Reading a minibinder's interface with an LprI-like protein

We start with a 72-residue minibinder that rests its second and third helices against a helical surface of its target, a lysozyme inhibitor LprI-like N-terminal domain-containing protein from Pseudomonadota.

Target sequence: MLLPCRANAQTAPNYDALYSACVDEHGPINNAVVEVCSNRVSERAKLEITRHYQAIHARLSADHPEDAAKFEESQKAWLKYRNTHCGLAGAYVGSPMYGYCPMKLNADRAAELRELNGE

Starting binder: GALSELLAKFDGEFLREFLSFAKPQVDPNDDAEVERQARSILADQEILTGETLSPEQFERYKQAIIEEIRAR

Backbone model:
């Protein structure tokens, strides 16, 4: 009997679905559930970001080192954008955004780097 | 101290921006939130440089960031 786990290990994460499943498991949504589930999904998204960033950076460093430097600058700019934007969202939209906003941006960045990494 | 080592090891100007951003948004008496923010900041630096800190280095530098976040 073939194990279905092999197919699951090869599938790119659906971060919206992971968040929704987490919320469903924790019962009625409130600020604590948003924080817990946002952080859990963010940790998953950050692992994917790291994998793609390091793979792309290694290829560029070997083949196109000046483009590796540009890629480093793009990642720094993205990190700064995420942190400053989500800080404003937390302060001016509502405190759950301190977790929810970075989760959405981390998921988006993981998808961007996934495409750039040819996956 | 440990913070000075961290600033020299990574991009110190960029890291200082992260710290100045995090401090106003974190309740310094919420131990779980302070630790989460410190872990996140340090993990972002590892992502950016591709370096992996040893567990001992990570814990030491994490504690330095916690102290900086709590310094008001």
């Amino acid at each position: 009997m073939l194990l279905p786990c092999r197919a699951n290990a090869q599938t790119a994460p659906n971060y919206d679905a992971l968040y929704s499943a987490c919320v469903d498991e924790h019962g009625p949504i409130n600020n604590a559930v948003v924080e817990v589930c946002s952080n859990r999904v963010s940790e998953r998204a950050k692992l994917e970001i790291t994998r793609h960033y390091q793979a792309i950076h290694a290829r560029l460093s070997a083949d196109h080192p000046e483009d590796a430097a540009k890629f480093e600058e793009s990642q720094k700019a993205w990190l700064k954008y995420r942190n400053t934007h989500c800080g404003l969202a937390g302060a001016y939209v509502g405190s759950p955004m301190y977790g929810y906003c970075p989760m959405k941006l981390n998921a988006d960045r993981a998808a961007e780097l996934r495409e750039l990494n040819g996956e | 101290g440990a913070l000075s080592e961290l600033l020299a090891k990574f991009d110190g100007e960029f890291l200082r921006e992260f710290l100045s951003f995090a401090k106003p948004q974190v309740d310094p008496n919420d131990d779980a939130e302070v630790e989460r923010q410190a872990r996140s900041i340090l993990a972002d630096q590892e992502i950016l440089t591709g370096e992996t800190l040893s567990p001992e280095q990570f814990e030491r530098y994490k504690q330095a960031i916690i102290e900086e976040i709590r310094a008001r």

From the binder's second helix, Phe14, Phe18 and Phe21 cover target Lys76, Leu79, Asn83 and Thr84. From its third, Ile47 meets target Thr50, and Leu48 meets target Gln75 and Lys76. Salt bridges join binder Asp11, Glu17, Arg36 and Asp44 to target Lys76, Lys80, Glu35 and Arg82, respectively. All structures and binding effects here are computed rather than measured, and may be mistaken. Each round is compared with the parent, the best design so far.

Would Ala43Glu give us a better binder than we have now? Yes, the prediction is a better binder. Alanine at this third-helix position makes no lasting contact, whereas glutamate reaches target Lys46 and forms a salt bridge, the likely source of the gain. Binder Arg36 and Ile47 also pick up packing, and Leu48 gains a backbone hydrogen bond with target Gln54. This variant becomes the parent.

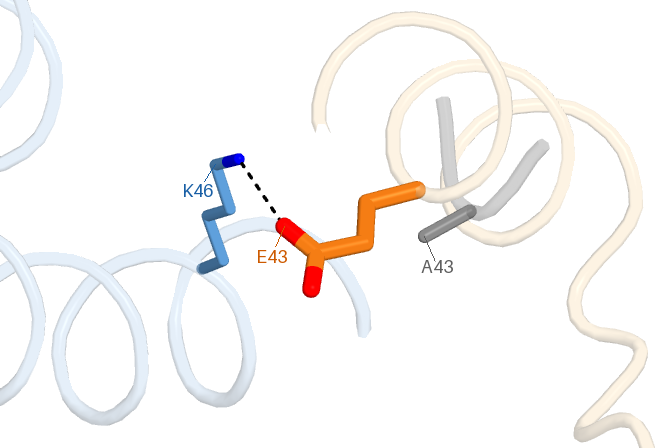
Ala43Glu beside target Lys46, with the old side chain gray, the new one orange and target residues blue. Only one of the repeated predictions is pictured each time, with dashes for its possible hydrogen bonds; a bond that most other predictions lack is treated as absent in the text.

Is it true that Ser40Asp would impair recognition? True, recognition is predicted to suffer. The third-helix serine only brushes target Lys46, Arg82 and Asn83. Aspartate bridges to Lys46, but binder Leu48 loses its backbone hydrogen bond with target Gln54. Perhaps a second acid adds too little at a lysine that already has a partner. We keep the parent.

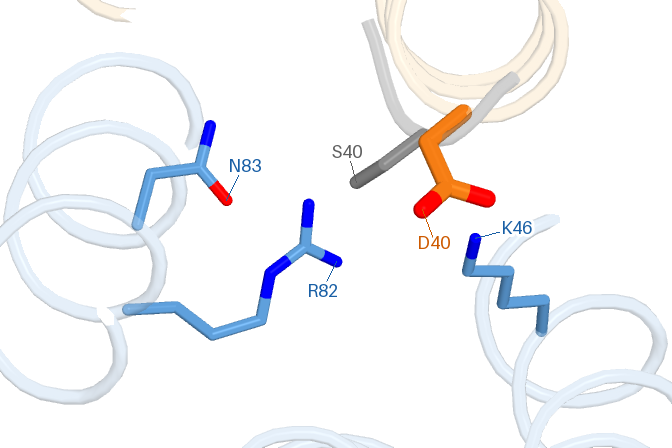
Ser40Asp with target Lys46, Arg82 and Asn83.

How would binding shift if the binder took on Glu43Lys? It is expected to weaken greatly. The variant cannot be placed reliably, so its contacts are unknown. Still, it puts a positive charge where glutamate pairs with target Lys46, plausibly turning attraction into repulsion. Glutamate stays.

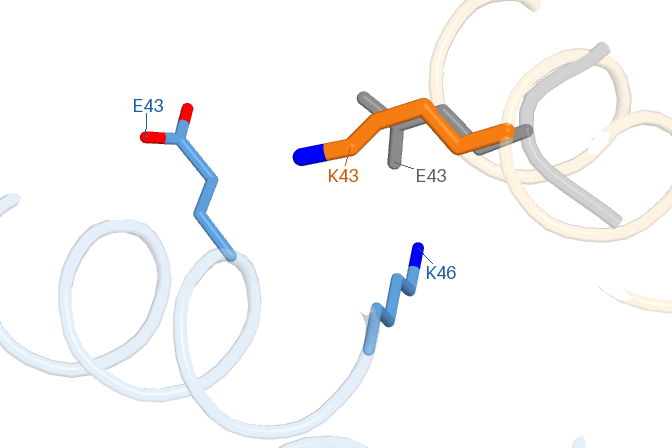
Glu43Lys laid onto the parent's pose, with target Glu43 and Lys46.

After Phe14Trp + Ile47Trp, does binding go down? Yes, predicted binding falls sharply. In the parent, Phe14 lies against target Lys76 and Leu79, and Ile47 against target Lys46, Ile49 and Thr50. With both tryptophans, no trustworthy arrangement emerges. The large rings may not fit, though we cannot blame either alone, and neither is kept.

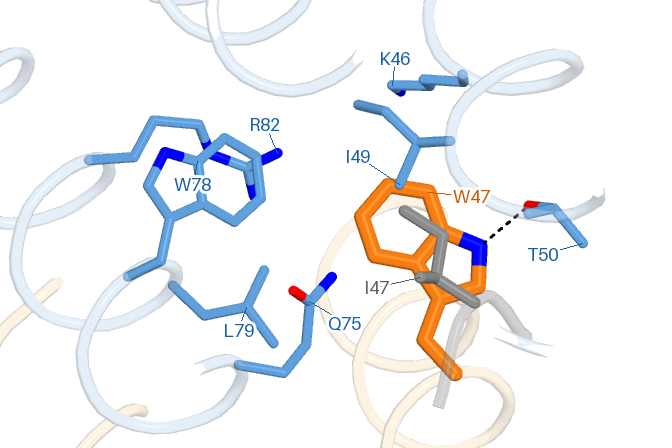
Ile47Trp among target residues including Lys46, Ile49 and Thr50.

Would Glu17Asp + Arg36Lys improve on the parent? No, it is computed to be far worse, and is dropped. On the second helix, Asp17 preserves the bridge to target Lys80. On the third, Lys36 bridges to target Glu35 but gives up arginine's packing against target Tyr98 and its hydrogen bond to that residue's backbone. Binder Ile47 also loses contacts with target Ile49 and Gln54. Conserving charge seems insufficient, possibly because lysine lacks arginine's flat, hydrogen-bonding tip.

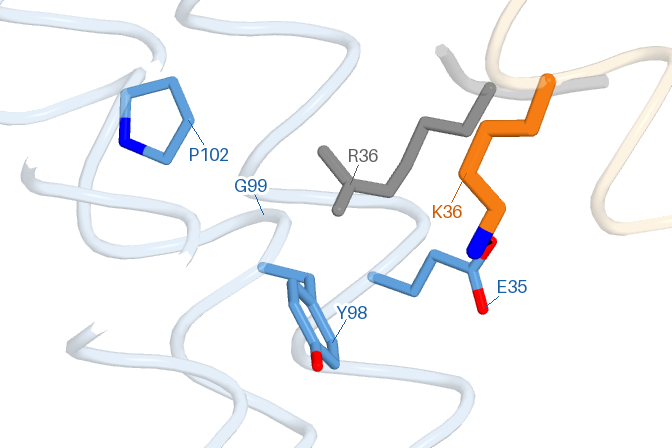
Arg36Lys with target Glu35, Tyr98, Gly99 and Pro102.

Suppose I claim that Asp11Gln + Ile47Glu impairs recognition: is that true? True, and severely so in the prediction. Loop residue 11 trades its salt bridge with target Lys76 for a glancing touch. Glu47 bridges to target Lys46 and Arg82, but loses isoleucine's contacts with target Ile49, Thr50 and Gln54. The new charge pairs apparently cannot repay the combined losses, and the parent stands.

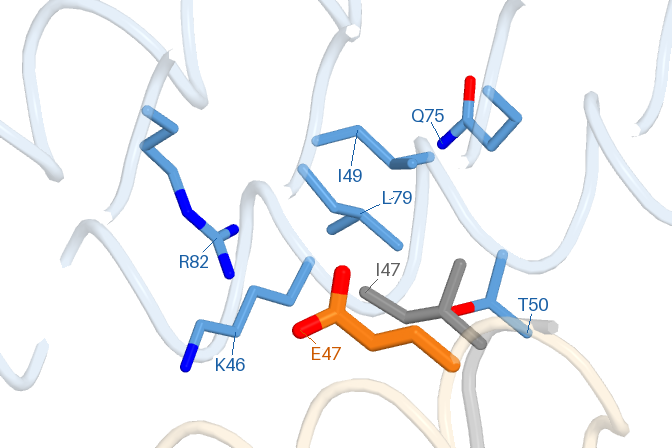
Ile47Glu among target residues including Lys46, Ile49, Thr50 and Arg82.

Which way would binding move with Glu17Asp + Phe18Gln? It is predicted to strengthen. Asp17 holds the bridge to target Lys80, while Gln18 gives up phenylalanine's packing against target Asn83 and finds no regular partner. Binder Ile47 also slips off target Ile49. These contacts do not explain the gain. Both substitutions enter the parent.

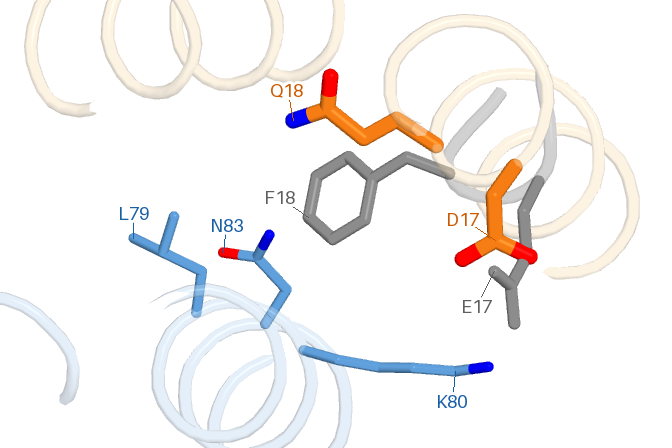
Glu17Asp + Phe18Gln with target Leu79, Lys80 and Asn83.

Does binding drop after Phe21Trp + Ser40Asp? No, modelled binding rises instead, and both are carried forward. Phe21 touches target Thr84, and the larger tryptophan spans both Thr84 and Lys80, although binder Asp17 loses its bridge to that lysine. Asp40 replaces serine's faint contacts with a bridge to target Lys46. Recall that Ser40Asp alone did harm. It is tempting to credit the tryptophan, but the parent has changed since then, so the gain belongs to the pair.

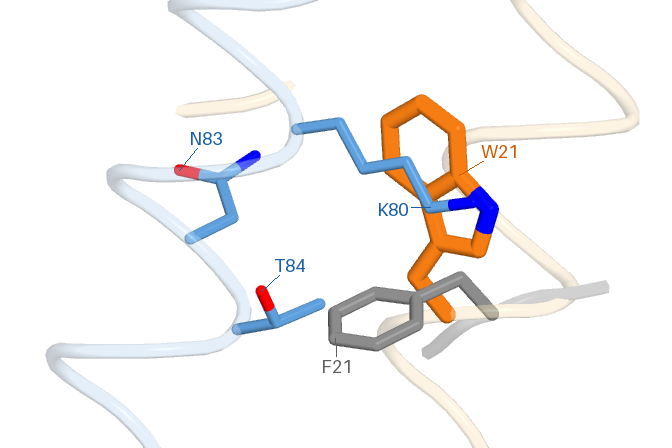
Phe21Trp with target Lys80, Asn83 and Thr84.

Would we get a better binder from Asp11Ser + Asp44Trp? No, a much worse one is predicted. Ser11 only grazes target Lys76, losing the salt bridge. On the third helix, Trp44 keeps contact with target Leu79 and adds Lys46, Ile49 and Trp78, but forfeits the bridge to Arg82. The binder shifts, and its residues 47 and 48 lose their backbone hydrogen bonds with target Gln54. Extra bulk may be unseating it, and we keep neither substitution.

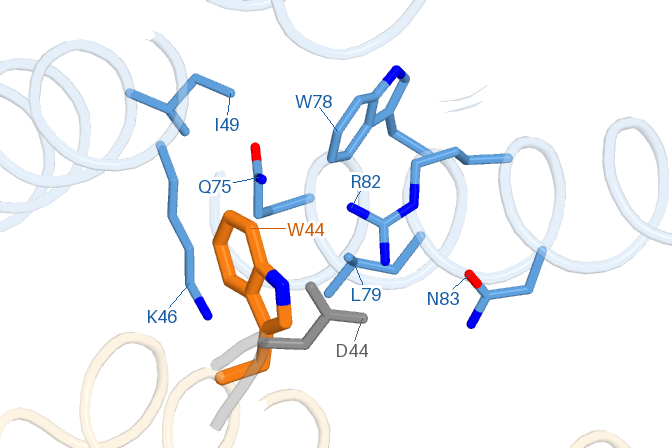
Asp44Trp among target residues including Lys46, Ile49, Trp78, Leu79 and Arg82.

True or false: would Ile47Gln + Leu48Val impair recognition? True, computed recognition is far poorer, with no dependable placement of the binder. In the parent, Ile47 covers target Lys46, Ile49 and Thr50, while Leu48 covers target Tyr53, Gln75, Lys76 and Leu79. Making one polar and the other shorter probably undermines this hydrophobic patch. The parent remains.

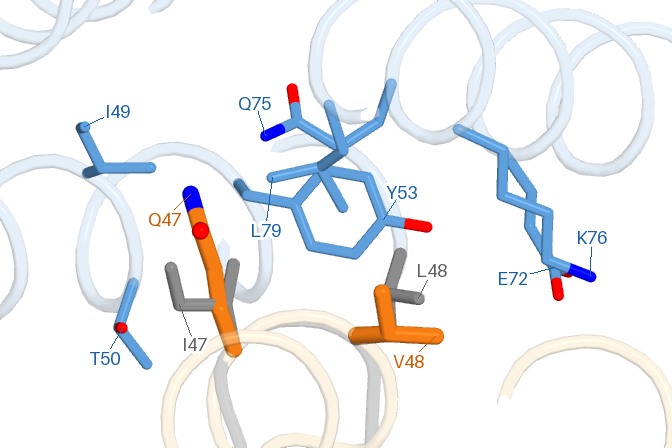
Ile47Gln + Leu48Val laid onto the parent's pose, with target residues including Ile49, Thr50, Tyr53 and Leu79.

How would binding respond to Asp11Gln + Gly50Thr? It is expected to weaken a great deal, so neither is kept. Gln11 exchanges the salt bridge for hydrogen bonds with target Glu72 and Lys76, and removes a like charge near Glu72. Loop residue Gly50 scarcely meets target Gln54, whereas threonine presses against Tyr53 and Gln54. Binder Trp21 moves from target Lys80 to Asn83, and the backbone hydrogen bonds with Gln54 disappear, a loss that may outweigh the added contacts.

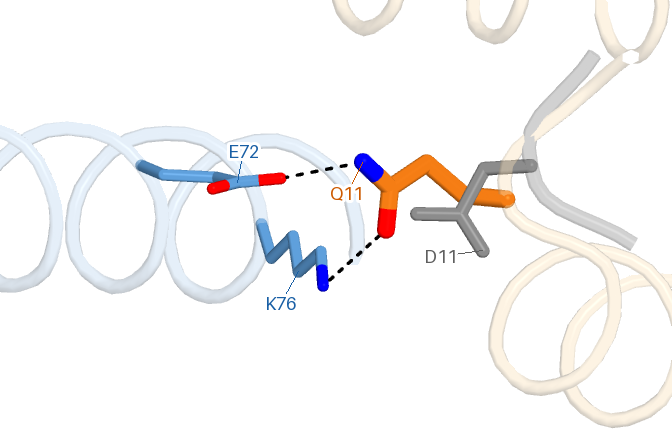
Asp11Gln with target Glu72 and Lys76.

With Phe14Asp + Glu43Trp, does binding go down? Yes, it goes down in the prediction. Asp14 still touches target Lys76 but leaves Leu79. Trp43 lies against target Ser42, Glu43 and Lys46, yet neither it nor binder Asp40 now bridges to Lys46. Binder Asp17, Gln18 and Arg39 gain polar contacts, which may soften the loss. The parent is unchanged.

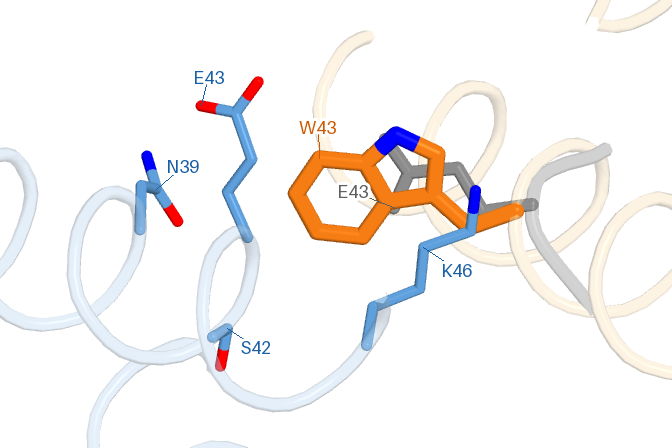
Binder Glu43Trp with target Asn39, Ser42, Glu43 and Lys46.

Would Phe14Met + Trp21Val make a better binder? No, the modelled binder is far worse and is set aside. Methionine retains phenylalanine's partners, target Lys76 and Leu79, but valine loses tryptophan's hold on target Lys80 and Thr84. Lost reach is a reasonable explanation, though the flexible methionine could contribute.

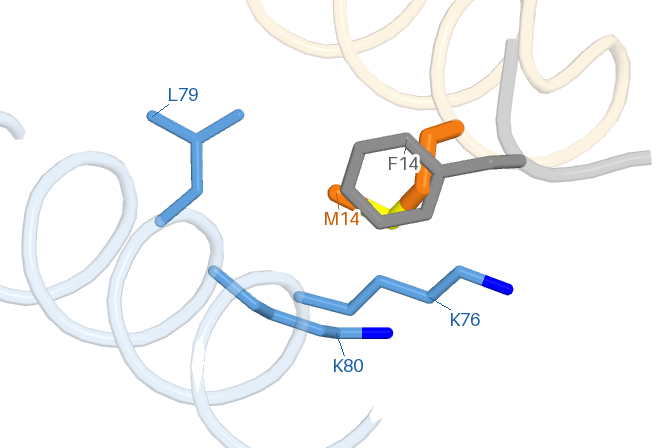
Phe14Met with target Lys76, Leu79 and Lys80.

Is it fair to say that Thr49Gln + Gly50Leu would impair recognition? It is, with a large predicted loss. At the end of the third helix, residue 49 loses its light touch on target Gln54. Leu50 packs against target Tyr53, Gln54 and His57, but the backbone hydrogen bonds with Gln54 vanish, as does binder Arg36's bridge to target Glu35. As with threonine, a side chain at position 50 may disturb an arrangement that glycine permits. We stay with the parent.

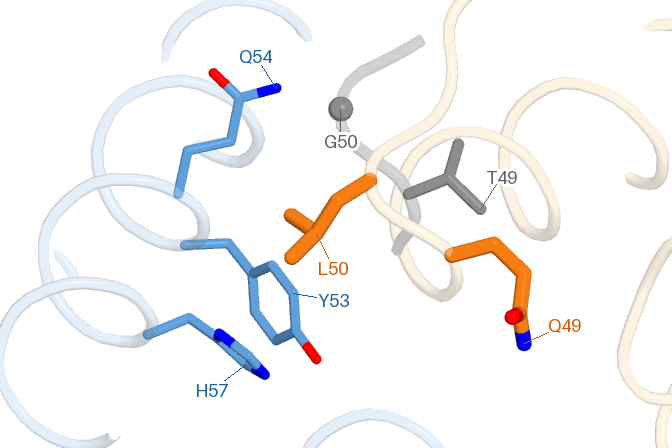
Thr49Gln + Gly50Leu with target Tyr53, Gln54 and His57.

What happens to binding with Asp44Arg? It is predicted to weaken drastically, and no reliable bound structure emerges. Aspartate rests on target Leu79 and pairs with target Arg82. Arginine would presumably bring both repulsion and crowding there, and it is not kept.

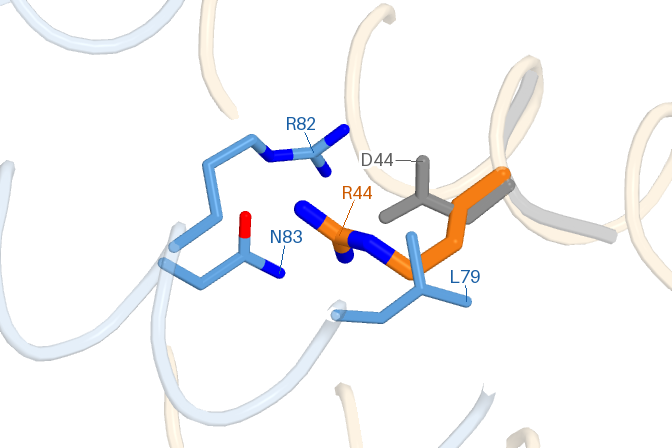
Asp44Arg laid onto the parent's pose, with target Leu79, Arg82 and Asn83.

Does binding fall after Asp44Leu? Yes, computed binding falls steeply. Leucine, similar in shape to aspartate, still rests on target Leu79 but cannot bridge to Arg82. Elsewhere, binder Asp17 regains its bridge to target Lys80, while Arg36 loses its bridge to target Glu35. This single substitution suggests that the charge at position 44 matters in itself. Aspartate stays.

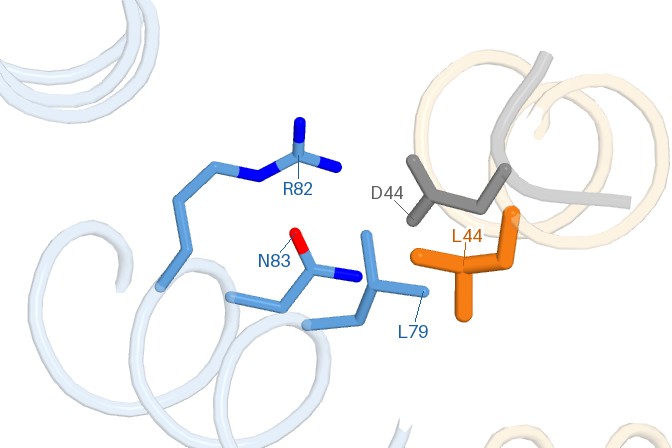
Asp44Leu with target Leu79, Arg82 and Asn83.

The best design overall carries Glu17Asp + Phe18Gln + Phe21Trp + Ser40Asp + Ala43Glu and is predicted to bind far better than the start, with a confidently modelled interface.

Final binder: GALSELLAKFDGEFLRDQLSWAKPQVDPNDDAEVERQARDILEDQEILTGETLSPEQFERYKQAIIEEIRAR

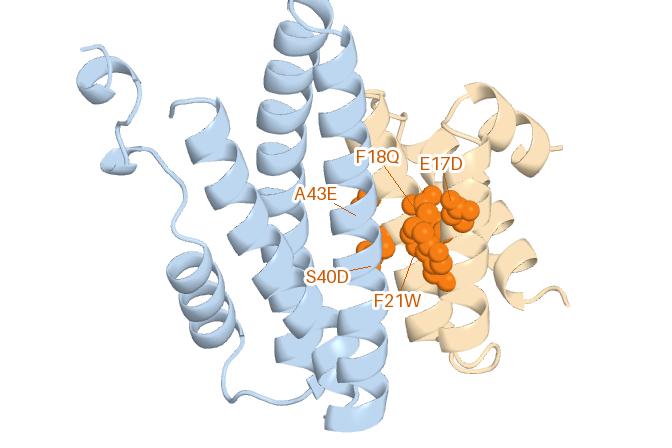
The final complex, with the target pale blue, the binder pale orange and side chains that differ from the start as orange spheres.

So what does this target want? The predictions favor acids at binder positions 43 and 44, facing target Lys46 and Arg82. Beside them, they favor aliphatic Ile47 and Leu48, with backbone hydrogen bonds to target Gln54 and a glycine at position 50. Paired substitutions also suggest keeping aromatic rings at binder positions 14 and 21, over the target's Lys76 to Thr84 stretch, and arginine at 36, near target Glu35 and Tyr98. Binder Asp17, Gln18 and Asp40 belong to the best design, but none shows a benefit alone.

The predictions disfavor positive charge at 43 or 44, loss of the acid at 44, and combinations that put tryptophan at 44 or 47, polar side chains at 47, or bulk at 50. An added contact seems to help only when the binder's central contacts survive it.